# Fitting an antibody to a strand-and-loop surface of a Bacillus DUF1510 protein

A surface that mixes aromatic rings with asparagines and charged side chains poses a chemical problem: a binder must cover the rings while replacing the hydrogen bonds that nearby polar groups made with water. The target, a DUF1510 domain-containing protein from Bacillus, presented such a surface to an antibody Fv. All structures and binding outcomes described here were computed, and none was measured.

Target sequence: MVKTNGNENKEEEKTVSQEKDLQTNPSWKPIGTEQGAKPEMKFKEGTIDWSEMKKAISYAVDVPESQLIFDFIGNNGNNKAYGNVRDKQNNKKYKVNIDWVENQGWKPASVQVVK

Starting Fv: VH: QVQLVQSGAEVKKPGSSVKVSCKASGGNFSDYGFGWVRQAPGQGLEWVGSVRAYDDYTNYARKFQGRVTITADKSSNIAYMELTSLRFEDTAVYYCARLDNVEDEDGQTYSGHLLDVWGQGTTVTVSS VL: QSALTQPPSASGSPGQSVTISCTGTYNDDELMKNVSWYQQHAGKVPKLMIFEASKRPSGVPDRFSGSKSGNTASLTVSGLQAEDEADYYCSSYDVYAFGKVFGGGTKLTVL

Folding the sequences together gives this model.
């Protein structure tokens, strides 16, 4: 069956600074996955879930993983997760939401700069 | 078995500093974070902050920013909390606790911010 | 001021069920999904009872259960026993404060 998800194509305009530095990006794509249809939602260092969540968060903020401090990655329900991360170089803080796309991995949903 | 043993009670004057130690035994000290929670007499639990022993990154509650320093000494397996410019309202029991991932009966793991092992507490009294 | 609000007290008789609430001061889905509950007997250190709103660590009796609905997380103690008399604290990670927060605590009395 063709994976047609028309809802993915409801691109929001970039909402930069309209409400508290929240950003979305219609060009974001799922990062791919070594898992199957669903993630296992393991929030433990060393798991494939953890590795893939870090990759998606890094992609969302456009900052290499090695330059980020991952202060928290947590469950956001229904194959959703979020992270609080800091950029080591400028101490900029982010809240990042990521959503799972079946068989395709985590896709950034939003990035918010946290004061 | 991980155990956290804290330093003894302290009586301090306003304006001074206190440094509380938290010695971890058992487990692998460098794999964990260590949090500090205080409880004033008759009051509830209050987050002070934490350090991650594996990368030395800290988190300080805004109320304590600028007055608290939390460190981890991997060579001795001791975490420390130092609080400066002490005030009467800093009188409390100060607990250290390990920040760890916890598994439920089904193996589901929650990351990084659960206080699963607690020290016995250190009473700090600020008195003139 | 804490982002989590609890009633200061709750009570029940042995064998009954008691529910303790923990309400966010703002509506934040992440706040409620990651609630943990701690039990503290008088003069003792706290003990983790519930995490991720509804999950129970190994060794915690199953008469302790957690749930959430909307902007409120709840701890329910069923089959109430005298030993359940303690203070109960909810806690969560506040993504906007970049840190942990505790509710004010609820003193549970077993009548």
């Amino acid at each position: 069956m063709v994976k047609t998800n028309g809802n993915e194509n409801k691109e929001e305009e970039k909402t930069v600074s309209q409400e508290k530095d929240l950003q979305t990006n219609p060009s974001w794509k799922p990062i791919g996955t070594e898992q199957g249809a669903k993630p296992e939602m393991k929030f433990k260092e060393g798991t494939i879930d953890w590795s893939e969540m870090k990759k998606a968060i890094s992609y969302a903020v456009d900052v290499p993983e090695s330059q980020l401090i991952f202060d928290f990655i947590g469950n956001n329900g229904n194959n959703k997760a979020y992270g609080n991360v800091r950029d080591k170089q400028n101490n900029k803080k982010y809240k990042v939401n990521i959503d799972w796309v079946e068989n395709q991995g985590w896709k950034p949903a939003s990035v918010q700069v946290v004061k | 078995q991980v155990q956290l043993v804290q330093s003894g009670a302290e009586v301090k004057k306003p304006g001074s500093s206190v440094k509380v130690s938290c010695k971890a035994s058992g487990g692998n000290f460098s794999d964990y974070g260590f949090g500090w929670v205080r409880q004033a007499p008759g009051q509830g639990l209050e987050w002070v902050g934490s350090v991650r022993a594996y990368d030395d990154y800290t988190n300080y509650a805004r109320k304590f920013q600028g007055r608290v320093t939390i460190t981890a000494d991997k060579s001795s397996n001791i975490a420390y909390m130092e609080l400066t410019s002490l005030r009467f309202e800093d009188t409390a029991v100060y607990y250290c606790a390990r920040l760890d991932n916890v598994e439920d009966e089904d193996g589901q793991t929650y990351s990084g911010h659960l206080l699963d092992v607690w020290g016995q507490g250190t009473t700090v009294t600020v008195s003139s | 001021q804490s982002a989590l609000t609890q009633p200061p007290s709750a009570s029940g008789s042995p064998g009954q069920s008691v529910t303790i609430s923990c309400t966010g001061t703002y509506n934040d889905d992440e706040l409620m999904k990651n609630v943990s509950w701690y039990q503290q007997h008088a003069g003792k250190v706290p003990k983790l009872m519930i995490f991720e709103a509804s999950k129970r660590p190994s060794g915690v009796p199953d008469r302790f259960s957690g749930s959430k609905s909307g902007n409120t997380a709840s701890l329910t103690v069923s089959g109430l026993q005298a030993e359940d008399e303690a203070d109960y604290y909810c806690s969560s990670y506040d993504v906007y404060a970049f840190g942990k927060v505790f509710g004010g605590g609820t003193k549970l009395t077993v009548l």

Residues were numbered sequentially along each chain. Initially, light-chain Tyr93, Val95 and Phe98 lay against the target's strands, while the third heavy-chain binding loop (CDR-H3) reached the loop bearing target Phe43 and Lys44. Each mutant was made from, and compared with, the best design so far.

## Heavy-chain Gly112→Ala

Computed binding went down with heavy-chain Gly112→Ala. Glycine had made no steady contact, and alanine only grazed target Phe72. Neighbouring heavy-chain Ser111 lost its backbone hydrogen bond with target Phe43, suggesting that the methyl group disturbed the loop in this background.

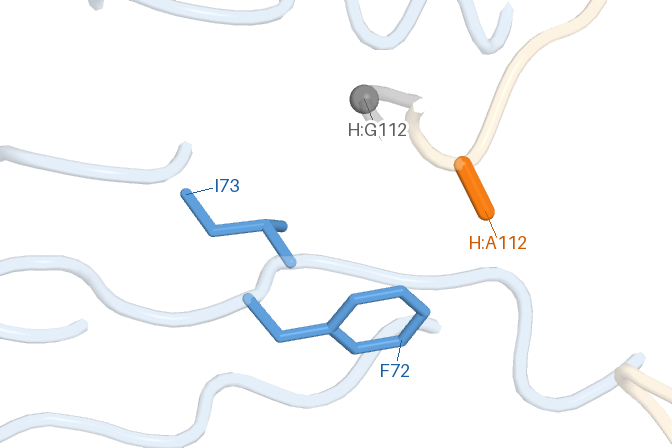
Heavy-chain Gly112→Ala near target Phe72 and Ile73, with the old binder laid onto the new pose (old side chain gray, new orange, target blue). Dashes in these pictures mark polar contacts in a single prediction; a bond that most other predictions lack is treated as absent in the text.

## Heavy-chain Tyr110→Trp; light-chain Glu30→Tyr and Phe98→Leu

Combining heavy-chain Tyr110→Trp with light-chain Glu30→Tyr and Phe98→Leu gave far lower predicted affinity. The mutant could not be placed reliably, so its contacts were unknown. It lacked both the carboxylate that had paired with target Lys95 and the ring that had lain among target Asp71, Asn84, Val85, Arg86, Lys93 and Val114.

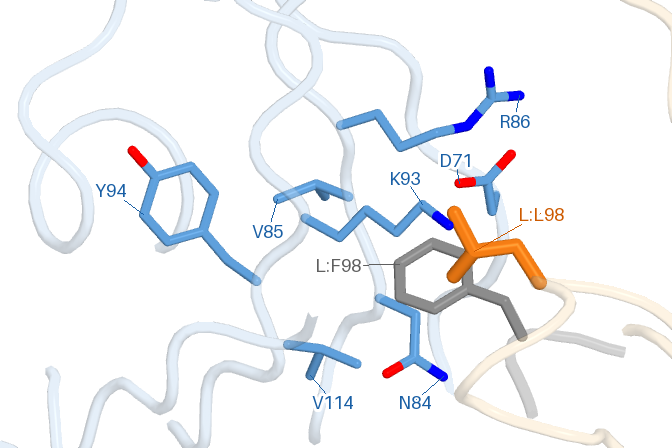
Light-chain Phe98→Leu with target Asp71, Asn84, Lys93 and Val114.

## Heavy-chain Gln108→Met and Tyr110→Phe; light-chain Phe98→Tyr

The mutant carrying heavy-chain Gln108→Met and Tyr110→Phe with light-chain Phe98→Tyr came out far behind in the prediction. No dependable complex emerged. Both heavy-chain positions had made only marginal contact, so a poorly accommodated hydroxyl at light-chain position 98 was a plausible, unproven cause.

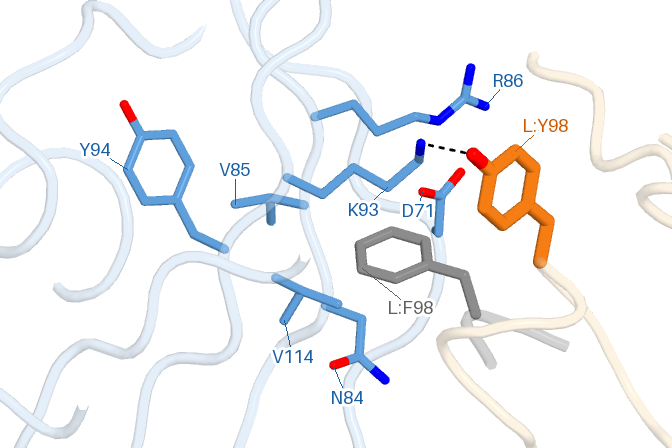
Light-chain Phe98→Tyr with target Asn84, Val85, Arg86 and Val114.

## Heavy-chain Gln108→Asp and Gly112→Ala; light-chain Lys33→Asn

With heavy-chain Gln108→Asp and Gly112→Ala plus light-chain Lys33→Asn, the modelled interface improved greatly. Aspartate turned a glancing contact into a salt bridge with target Lys42, and alanine brushed target Phe43. The new asparagine rested against target Asn75, whereas lysine had met Asn76 and Gly77.

A more negative binder may have suited this lysine-rich site, although no single substitution could be credited. All three were carried forward, including the alanine that had been unfavourable alone.

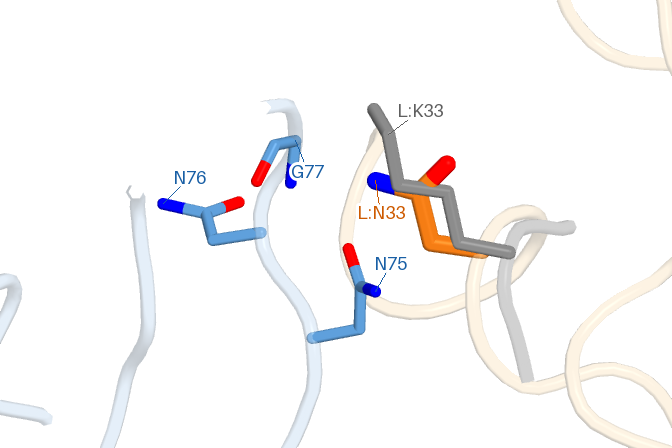
Light-chain Lys33→Asn with target Asn75, Asn76 and Gly77.

## Heavy-chain Arg52→Tyr; light-chain Glu30→Tyr

The predicted effect of heavy-chain Arg52→Tyr with light-chain Glu30→Tyr was strongly negative. The binder shifted, and arginine's hydrogen bond to the target Phe70 backbone gave way to no steady contact. Light-chain Tyr30 still met target Asn76, Tyr82 and Lys95 but could not form the salt bridge. Either polar loss might have mattered.

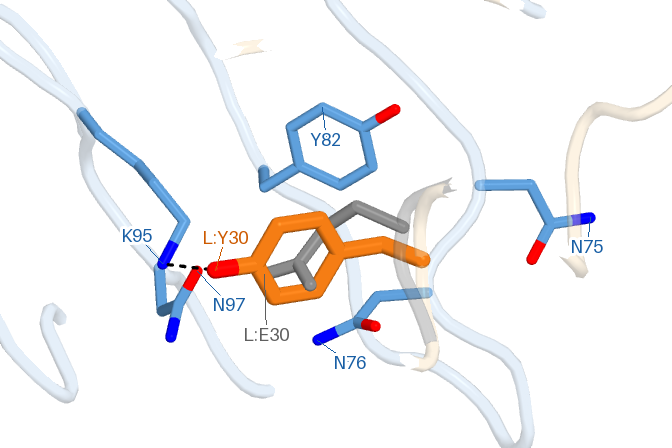
Light-chain Glu30→Tyr with target Asn76, Tyr82 and Lys95.

## Heavy-chain Ser111→Asp; light-chain Tyr96→Phe

Heavy-chain Ser111→Asp and light-chain Tyr96→Phe together sent computed binding sharply down. Serine had shared a backbone hydrogen bond with target Lys42; aspartate instead lay against Lys44 and bonded to the Glu45 backbone. The light-chain ring left target Gln18 and only skimmed Gln112 and Val114. Heavy-chain His113 also lost target Phe72, suggesting a wider disturbance of CDR-H3.

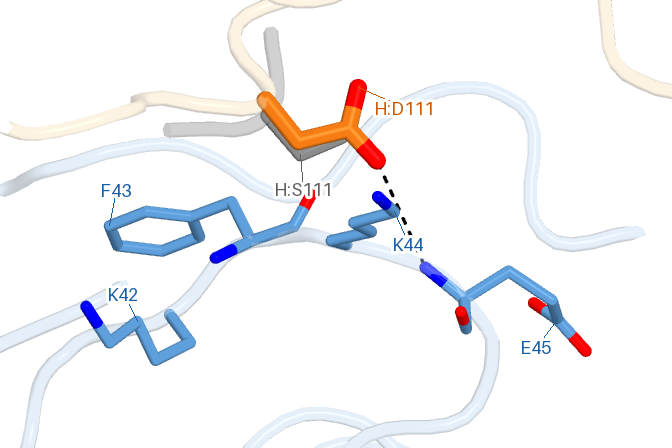
Heavy-chain Ser111→Asp with target Lys42, Phe43, Lys44 and Glu45.

## Heavy-chain Ser111→Lys

Predicted affinity was lower for heavy-chain Ser111→Lys. A salt bridge with target Glu45 replaced the backbone bond with Lys42, while light-chain Asn34 and Tyr96 lost their packing against target Asn75 and Gln18, respectively. A long side chain here may have unsettled the fit more than its charge could repay.

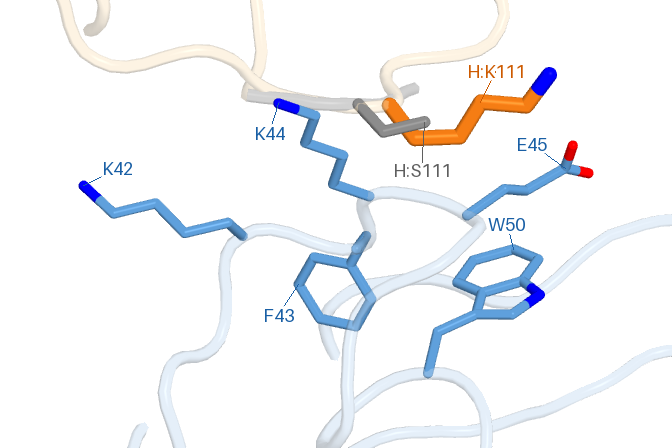
Heavy-chain Ser111→Lys with target Lys42, Glu45 and Trp50.

## Heavy-chain Ser111→Asp; light-chain Tyr96→His

When heavy-chain Ser111→Asp was paired with light-chain Tyr96→His, the modelled interface deteriorated. Aspartate lacked the backbone bond with target Lys42 and scarcely reached Phe43 and Phe72. Histidine traded target Gln18 for faint contact with Glu19 and Val114, and heavy-chain Thr109 came away from target Lys44. Both loops appeared to fit more loosely.

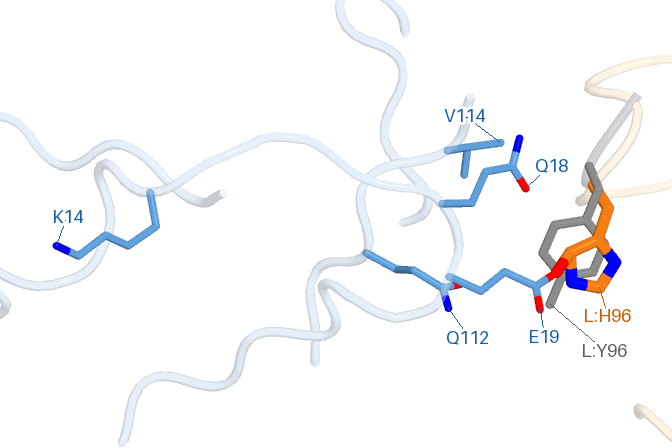
Light-chain Tyr96→His with target Gln18, Glu19 and Val114.

## Light-chain Asn33→Asp

Light-chain Asn33→Asp left computed binding essentially unchanged. Aspartate stayed against target Asn75, added Asn76 and hydrogen-bonded to the Gly77 backbone. The cost of stripping water from a carboxylate may have offset these gains, and asparagine was retained.

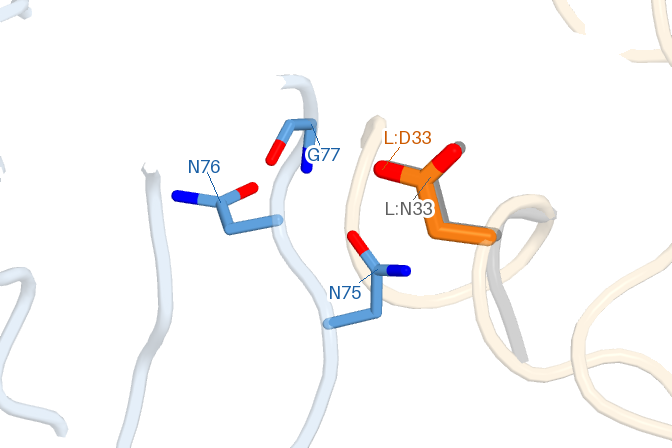
Light-chain Asn33→Asp with target Asn75, Asn76 and Gly77.

## Light-chain Asp94→Glu

The predicted effect of light-chain Asp94→Glu was neutral. Neither residue engaged the target steadily and the charge was conserved, which probably explained the result. Aspartate stayed.

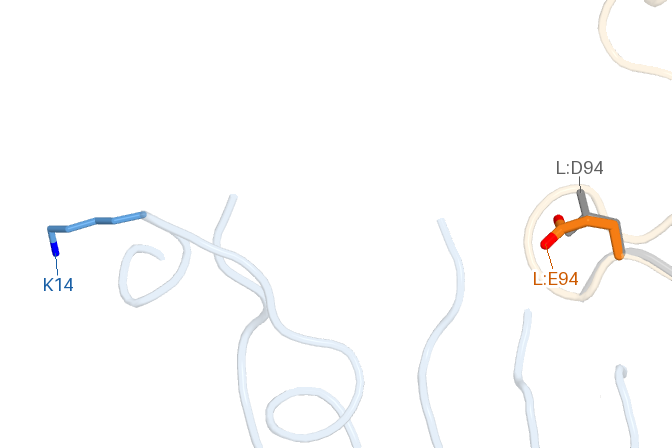
Light-chain Asp94→Glu with target Lys14.

## Heavy-chain Tyr57→Asp; light-chain Tyr93→Lys and Phe98→Tyr

Heavy-chain Tyr57→Asp with light-chain Tyr93→Lys and Phe98→Tyr made predicted affinity far lower. The mutant's placement was uncertain. Previously, heavy-chain Tyr57 had covered target Ile69 and Lys88, and light-chain Tyr93 had lain against target Phe72 while hydrogen-bonding to Asn84. Replacing these rings with charges probably sacrificed packing, but their share could not be separated from that of light-chain Tyr98.

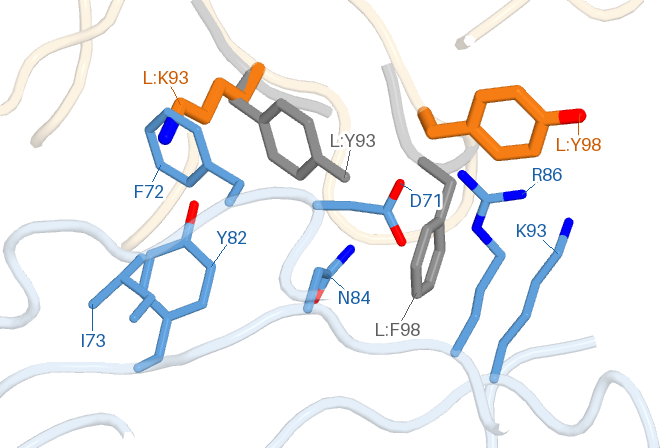
Light-chain Phe98→Tyr and Tyr93→Lys with target Asp71, Phe72 and Asn84, the mutant laid onto the earlier design's pose.

## Light-chain Glu30→Gly

Computed binding went up with light-chain Glu30→Gly. Glutamate's contacts with target Asn76, Tyr82 and Lys95 gave way to a hydrogen bond from the glycine backbone to Asn76. Light-chain Asp28 took over the salt bridge with target Lys95, and light-chain Asp29 settled against target Asn76, although light-chain Tyr93 lost its hydrogen bond to target Asn84. Glycine probably let the loop rearrange and bring neighbouring acids into play. This mutant became the best design so far.

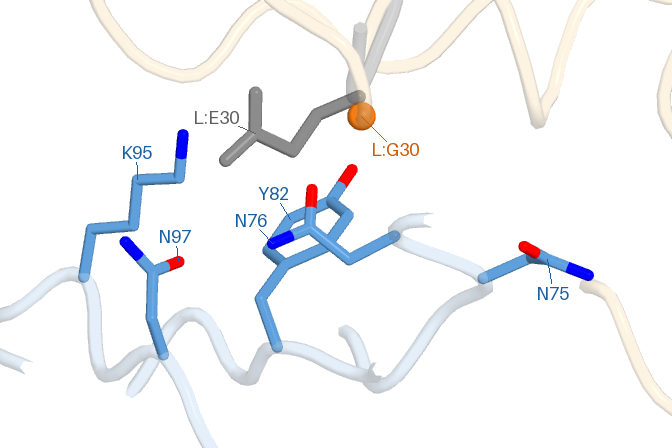
Light-chain Glu30→Gly with target Asn76, Tyr82 and Lys95.

## Heavy-chain Tyr110→Pro

Heavy-chain Tyr110→Pro came out about level in the prediction and was not kept. Tyrosine had leaned on target Lys42, whereas proline only brushed Phe43 and Lys44. Target Lys42 also lost its salt bridge with heavy-chain Asp108 and its backbone bond with heavy-chain Ser111. The contacts did not explain why these losses cost so little.

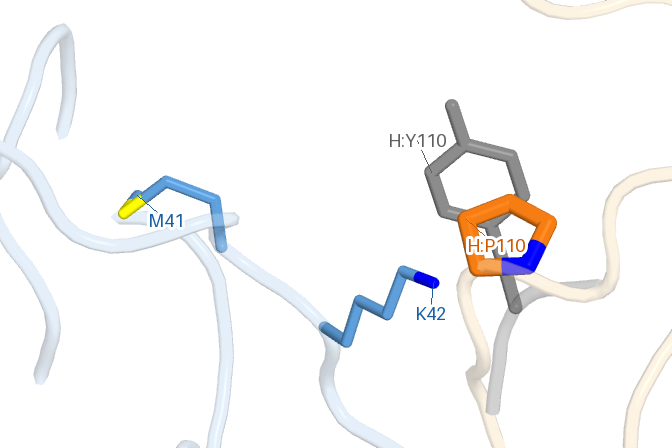
Heavy-chain Tyr110→Pro with target Met41 and Lys42.

## Light-chain Asn33→Gln and Phe98→Ser

After light-chain Asn33→Gln and Phe98→Ser, the modelled interface deteriorated severely. Glutamine left target Asn75 for marginal contact with Tyr82 and Lys95, and light-chain Asp29 and Asn34 lost packing nearby. Serine offered a hydrogen bond to target Lys93, probably a poor exchange for the broad surface that phenylalanine had covered.

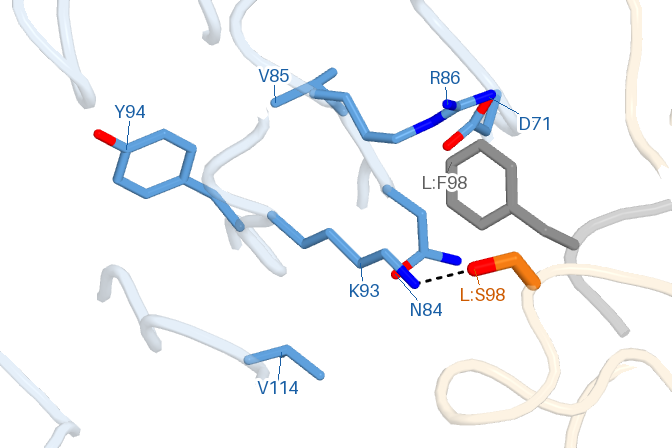
Light-chain Phe98→Ser with target Asp71, Asn84, Lys93 and Val114.

## Heavy-chain Ser111→Gly; light-chain Val95→Ser

The pair heavy-chain Ser111→Gly and light-chain Val95→Ser came out ahead in the prediction. Glycine preserved the backbone bond with target Lys42, though not the bond to Phe43. Like valine, light-chain Ser95 lay against target Lys95, but it also hydrogen-bonded to Asn84 through both backbone and side chain. Light-chain Tyr96 gained packing and a hydrogen bond with target Gln112. Better polar pairing may have contributed, but neither substitution was tested alone, and both were kept.

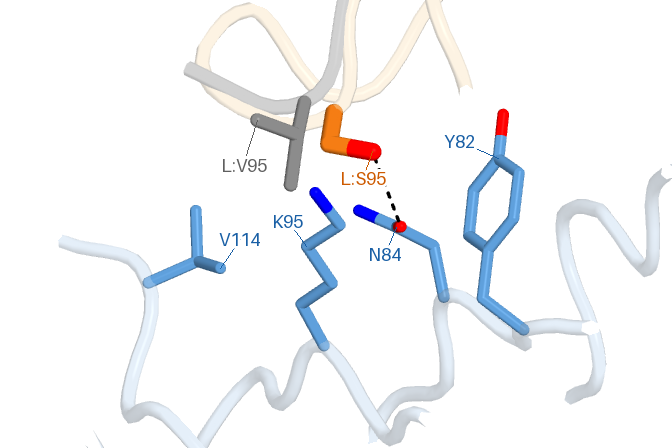
Light-chain Val95→Ser with target Tyr82, Asn84 and Lys95.

## The final design and what the predictions favoured

The overall best design carried heavy-chain Gln108→Asp, Ser111→Gly and Gly112→Ala with light-chain Glu30→Gly, Lys33→Asn and Val95→Ser. Its predicted affinity was far higher than at the start, and its interface was modelled with confidence.

Final Fv: VH: QVQLVQSGAEVKKPGSSVKVSCKASGGNFSDYGFGWVRQAPGQGLEWVGSVRAYDDYTNYARKFQGRVTITADKSSNIAYMELTSLRFEDTAVYYCARLDNVEDEDGDTYGAHLLDVWGQGTTVTVSS VL: QSALTQPPSASGSPGQSVTISCTGTYNDDGLMNNVSWYQQHAGKVPKLMIFEASKRPSGVPDRFSGSKSGNTASLTVSGLQAEDEADYYCSSYDSYAFGKVFGGGTKLTVL

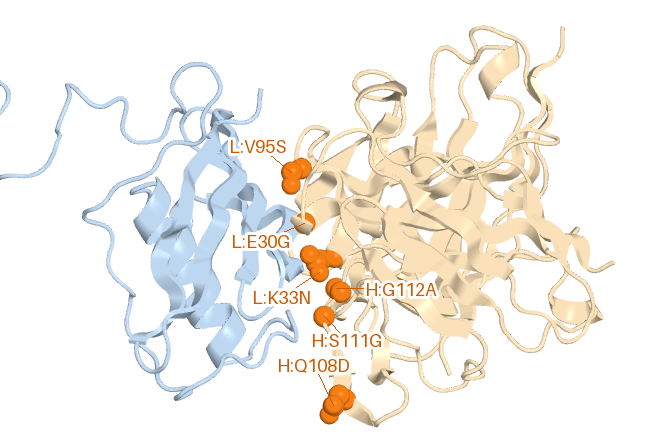
The final complex, with the target pale blue, the binder pale orange and side chains differing from the start as orange spheres.

The predictions favoured an aromatic centre over the target's strands: light-chain Phe98 against target Asn84, Val85 and Val114, light-chain Tyr93 and heavy-chain His113 against target Phe72, and heavy-chain Tyr57 against target Ile69. Around it, they favoured compact residues at light-chain positions 30, 33 and 95, facing target Asn76, Asn75 and Asn84, and glycine or serine at heavy-chain position 111. Acids at light-chain position 28 and heavy-chain position 108 paired with target Lys95 and Lys42, although the latter bridge appeared dispensable in one mutant.

The predictions argued against larger, charged residues at heavy-chain position 111. They also discouraged replacing light-chain Phe98 or Tyr93, or heavy-chain Arg52 or Tyr57, although these were only ever changed alongside other substitutions.